# Mutations at a nanobody's interface with an Alteromonas kinase-domain protein

The nanobody covered a largely helical surface, with nonpolar side chains bordered by charged ones, on a phosphoribulokinase/uridine kinase domain-containing protein from Alteromonas. All structures and binding effects were computed, and none was tested experimentally.

Target sequence: MKVVAISGISGCGKTSLVKTLSHSLSCPSVLFDDFVDDQTYPKDIKKWVTNGANVLDVETPRMDKALLELVSRSEAEYIFVEEPFGKCREPISALIDKVVLLDMPLEICLSRVIQRNIAQSGLDSSENIKQYLVKYNEFLRDAYIKTNMQTRGTSDLILNKVQSVEALEESVIQWLRAGANYQTF

Starting nanobody: QVQLQESGGGVVGPGGSLRLACAFSGRTSSIIISAWFRQTPGEERDFVAAIISKSGLTSYGDFVEGRFTITRDNAKNTVNLQMNFLKPEDTADYYCAASVNSRLGREADYWGQGTQVTVSS

Numbering is sequential along each chain. Target L68, P91, A94 and L95 formed the nonpolar patch, with D64, K65, E69, S72, R73, E75 and D97 around it. Each mutant was built on the best design so far, called the parent, and compared with it. All mutations were in the binder.

## 1. A50L and I52F

In CDR2, A50 rested on target L68, and I52 on target L68, A94 and L95. According to the prediction, the mutant was far worse at holding the target. No reliable complex emerged, possibly because the larger side chains crowded the patch.

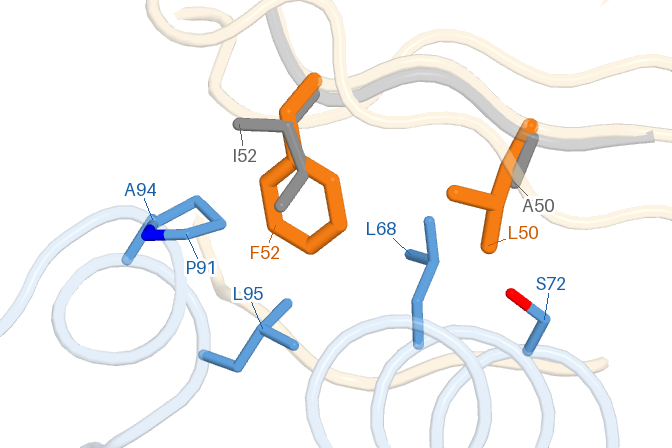
A50L and I52F, overlaid on the parent's pose near target L68, A94 and L95, with old side chains gray, new ones orange and target residues blue. Each close-up shows one of several predicted models, with close polar atoms joined by dashes; only those that persist from model to model count as bonds in the text.

## 2. L57F and S59D

CDR2 residue L57 lay against target D64, K65, L68 and P91, and S59 against target L68 and E69. The mutant's predicted affinity came out far behind the parent's. Its placement was uncertain. Aspartate may have repelled target E69, although the mutations were not separated.

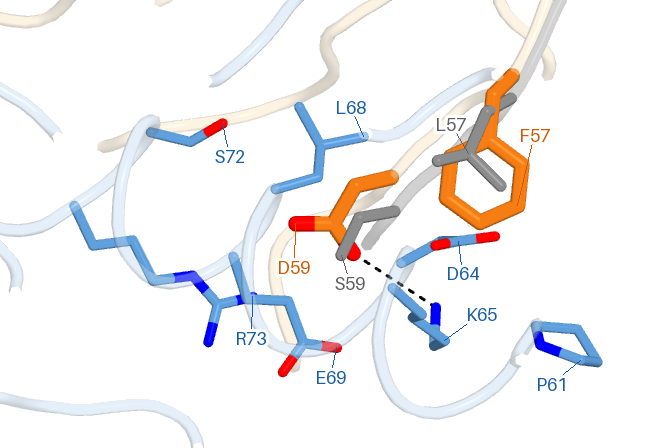
L57F and S59D beside target K65, L68 and E69.

## 3. A50P and G105S

A50 contacted target L68, while G105 in CDR3 only grazed target S72. Relative to the parent, the pair seemed to favor complex formation strongly in the model, and it was carried forward.

P50 reached target S72 as well as L68, whereas S105 lightly brushed target V71 through E75. Binder S59 left L68 and hydrogen-bonded to target E69, and binder D62 no longer sat near that like charge. Proline's compact ring may have improved the fit, but neither mutation was isolated.

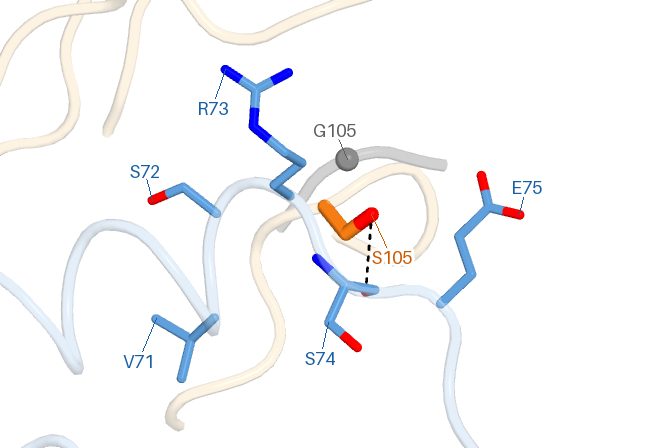
G105S beside target V71 through E75.

## 4. K54Y and L57Q

K54 in CDR2 skimmed target E90, and L57 covered target D64, K65, L68 and P91. The model suggested that the mutations left affinity far lower than before. Y54 found no lasting partner, and Q57 kept only P91. Lost nonpolar coverage and the removal of a positive charge near E90 could each have contributed.

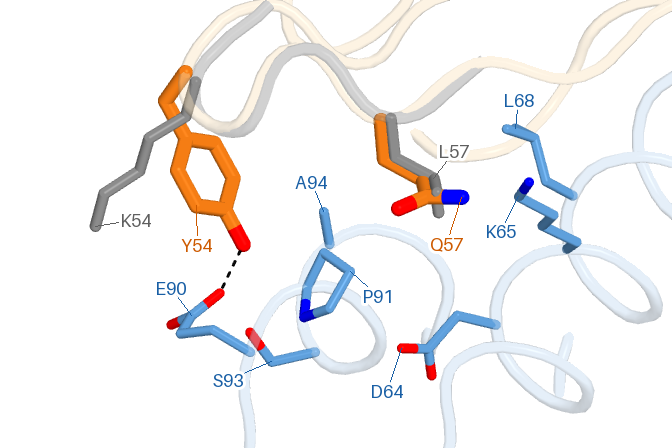
K54Y and L57Q near target L68, E90 and P91.

## 5. L57Y and R103E

L57 spanned target D64, K65, L68 and P91, while R103 in CDR3 made glancing contact with target M1. In the model, this mutant plausibly bound worse than the parent.

Y57 kept leucine's contacts and hydrogen-bonded to the K65 backbone. E103 lay against M1 and bonded to its backbone, but binder E107 lost its own bond there, and binder I32 and I33 lost contact with the patch. Added negative charge may have been unwelcome near target E75 and D97.

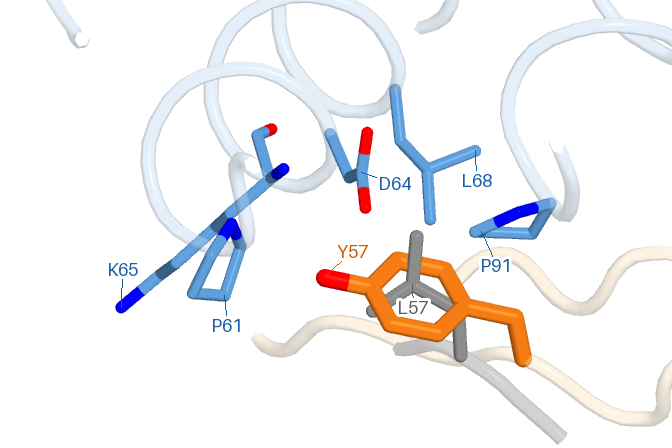
L57Y among target D64, K65, L68 and P91.

## 6. I33L and S59Y

I33 in CDR1 touched target L68, and S59 hydrogen-bonded to target E69. By the prediction, the mutant was about as good at holding the target, and the parent was retained. L33 contacted target L95 instead, while Y59 kept a bond to E69 and reached L68. Position 59 apparently had room for a larger hydroxyl-bearing residue.

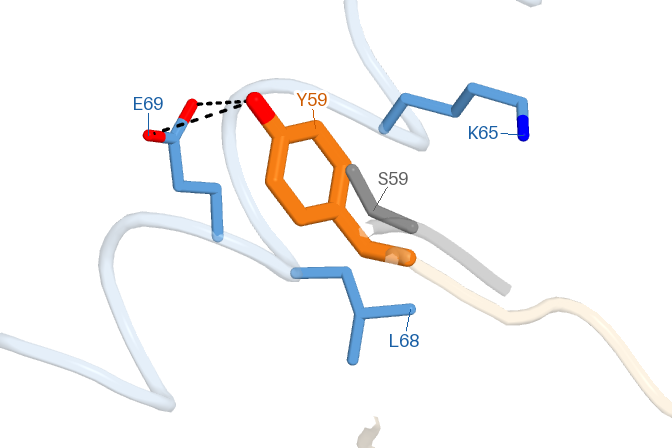
S59Y beside target K65, L68 and E69.

## 7. S102P and E107L

In CDR3, S102 touched target L95 and hydrogen-bonded to target D97, while E107 bonded to the target M1 backbone. The mutant's computed affinity came out ahead, and it became the parent.

Those hydrogen bonds gave way to packing, with P102 against L95 and D97 and L107 against target M1 and E75. Binder S105 gained a backbone-to-backbone bond with target S72 and a hydrogen bond to E75. Proline may have stiffened the loop, and leucine removed a negative charge near E75; either could have helped.

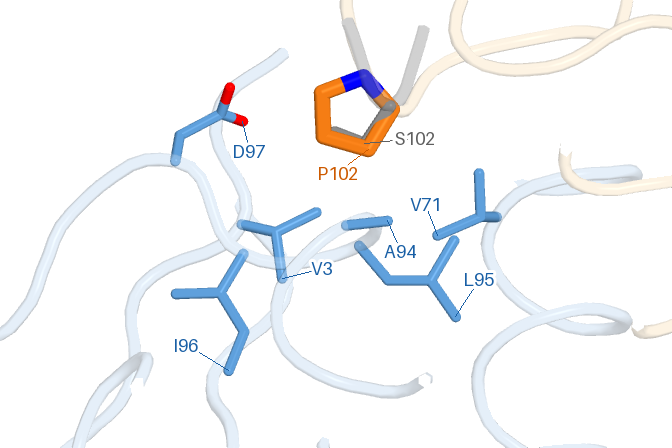
S102P near target V3, L95 and D97.

## 8. L57Y and R103K

L57 still covered target D64, K65, L68 and P91, and R103 now rested on target M1. Relative to the parent, the pair was predicted to favor complex formation, and both mutations were kept.

Y57 again added a bond to the K65 backbone, while K103 only brushed target M1 and V71. Binder S59 replaced I33 against L68. The contrast with mutant 5 could reflect the retained positive charge at 103, although the parents also differed.

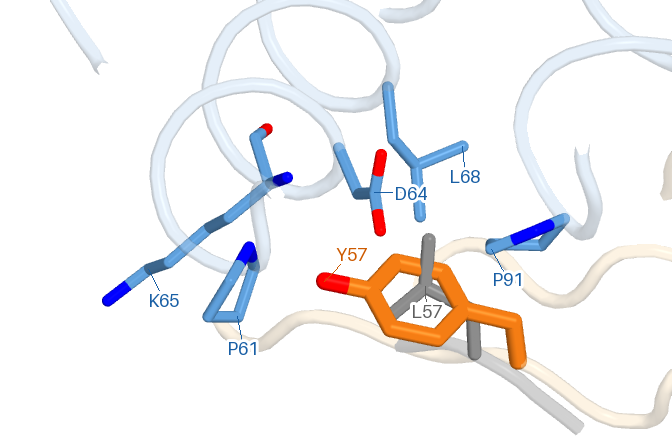
L57Y with target P61, D64, K65, L68 and P91.

## 9. I52F and K54R

I52 sat on target A94 and L95, and K54 now formed a salt bridge with target E90. The model suggested that affinity fell far below the parent's. It gave no dependable binding position. Since arginine preserved the charge and I52F also appeared in mutant 1, phenylalanine's bulk was the likelier cause.

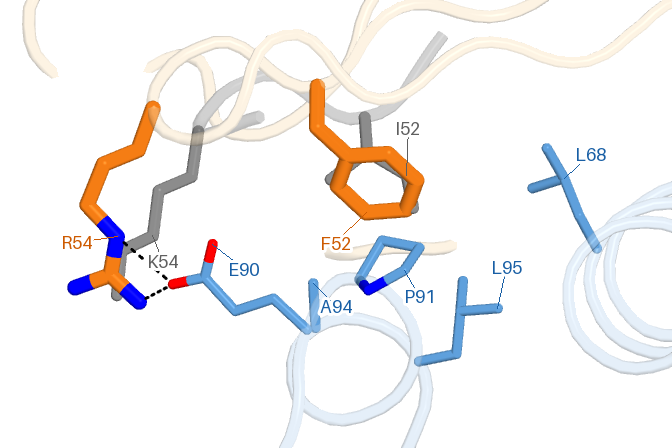
I52F and K54R near target E90, A94 and L95.

## 10. T58V and S59V

T58 in CDR2 scarcely met target L68, whereas S59 contacted it and hydrogen-bonded to target E69. As modelled, the mutant plausibly bound far worse. The complex could not be placed with confidence. Both mutations removed hydroxyls, and the one at 59 may have mattered more because it had bonded to E69.

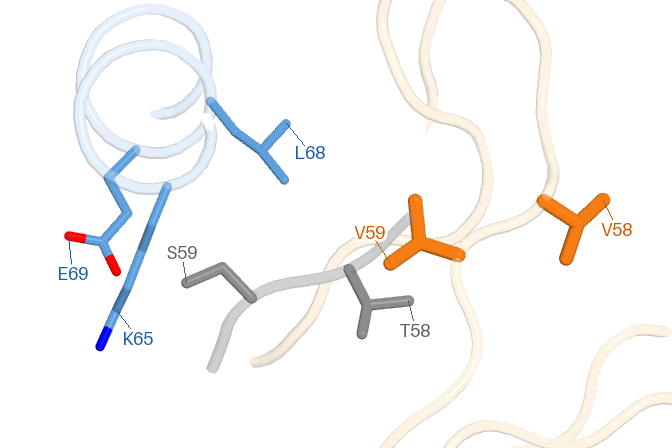
T58V and S59V overlaid on the parent's pose near target K65, L68 and E69.

## 11. P50A and Y57L

These mutations restored starting residues. P50 had contacted target L68 and S72, and Y57 had covered target D64, K65, L68 and P91 while bonding to the K65 backbone. According to the prediction, the reversions made the binder worse at holding the target.

A50 only grazed proline's partners, and L57 lacked the hydrogen bond. Framework residue D46 lost its salt bridge with target R73, and binder D62 again approached target E69. P50 and Y57 together seemed to support contacts beyond their own.

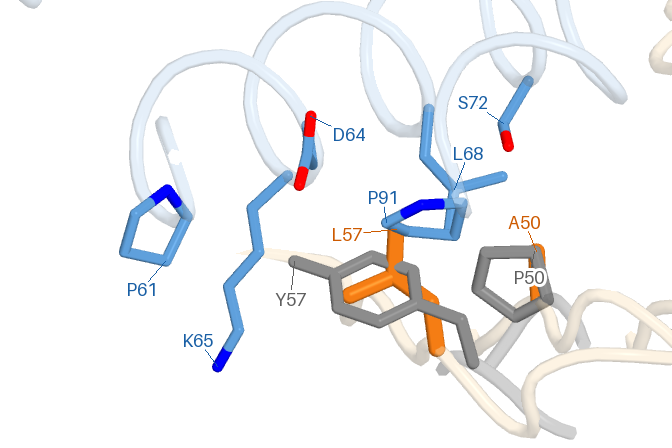
P50A and Y57L near target K65, L68 and S72.

## 12. Y57H and L107Y

Y57 lay across target D64, K65, L68 and P91, and L107 against target M1 and E75. Set against the parent, predicted affinity came out far behind.

H57 retained only D64 and P91. Y107 kept leucine's contacts and bonded to the E75 backbone, but binder L104 lost its backbone bond with target V71. Histidine may have been too short to replace tyrosine, or Y107 may have shifted CDR3.

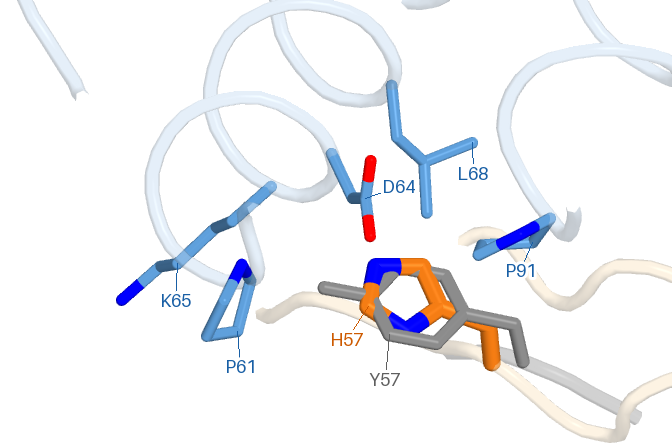
Y57H near target D64, K65, L68 and P91.

## 13. Y57N and L104N

Y57 bonded to the target K65 backbone, while L104 in CDR3 rested on target S72 and paired its backbone with target V71. Relative to the parent, the mutations seemed to disfavor the modelled complex strongly. No trustworthy arrangement was found, perhaps because small polar amides could not replace the lost packing.

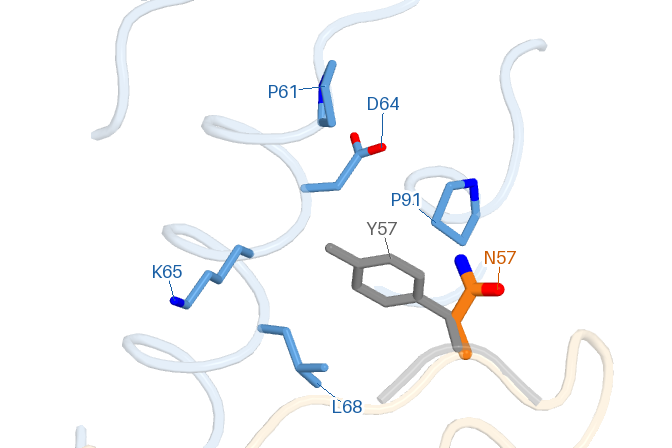
Y57N overlaid on the parent's pose near target K65, L68 and P91.

## 14. I33V and L104A

I33 lightly touched target L68, V71 and L95, and L104 engaged target V71 and S72. The model suggested that shortening both left affinity far lower. The binder's position was unresolved. Alanine can still form backbone bonds, so this result and mutant 13 hinted that leucine's side chain mattered, although it was never changed alone.

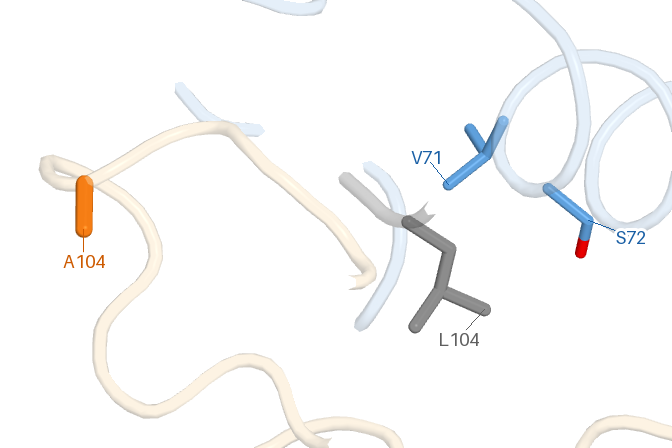
L104A overlaid on the parent's pose beside target V71 and S72.

## 15. S55N and P102G

S55 in CDR2 skimmed target P91, and P102 nestled against target V3, L95 and D97. This mutant plausibly bound far worse in the model.

N55 contacted P91 more firmly, and binder K103 gained a salt bridge with D97, but G102 only brushed target V71 and L95. Lost packing and a more flexible loop probably outweighed those gains.

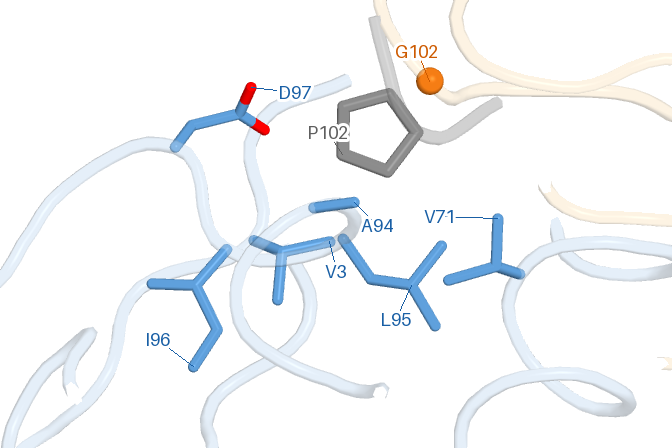
P102G near target V3, V71, L95 and D97.

## 16. I32R and P50H

I32 in CDR1 grazed target A94, and P50 lay on target L68 and S72. The prediction made the mutant far worse at holding the target. No convincing complex formed. Histidine, like leucine earlier, may have been too large for position 50, although arginine's charge beside the nonpolar patch could also have contributed.

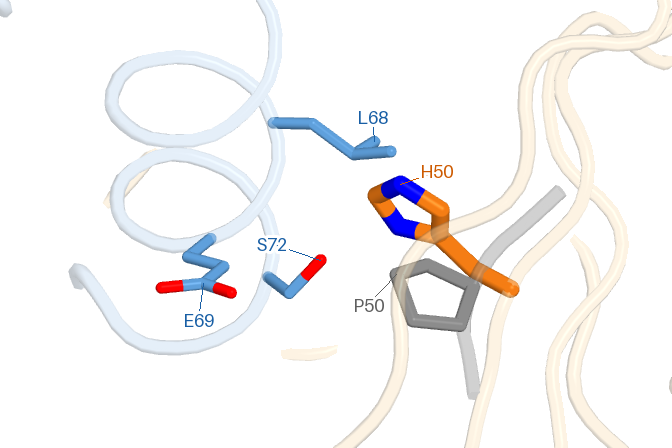
P50H overlaid on the parent's pose near target L68, E69 and S72.

## The best design and the target's preferences

Mutant 8 was best overall, carrying A50P, L57Y, S102P, R103K, G105S and E107L. It had a confidently modelled interface and was predicted to bind far better than the starting nanobody.

Final sequence: QVQLQESGGGVVGPGGSLRLACAFSGRTSSIIISAWFRQTPGEERDFVAPIISKSGYTSYGDFVEGRFTITRDNAKNTVNLQMNFLKPEDTADYYCAASVNPKLSRLADYWGQGTQVTVSS

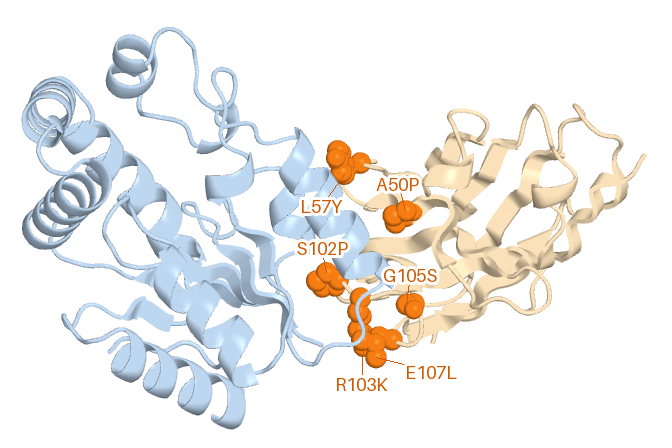
The final complex, with the target pale blue, the binder pale orange and side chains differing from the start shown as orange spheres.

The predictions favored compact nonpolar residues at the center: P50 on target L68 and S72, and I52 on target A94 and L95. They also favored Y57 along target K65, a hydroxyl at 59 for target E69, and K54 opposite target E90. In CDR3, the preferred combination placed P102 on target V3, L95 and D97, L104 and S105 along target V71 to E75, and L107 on target M1. Binder R106 formed a salt bridge with target E75, while framework D46 and F47 engaged target R73.

Because mutations came in pairs, individual preferences remained inferences. The predictions disfavored designs with bulkier residues at 50 or 52, smaller polar residues at 57, acidic residues at 59 or 103, valine at 59, glycine at 102, or the loss of leucine at 104.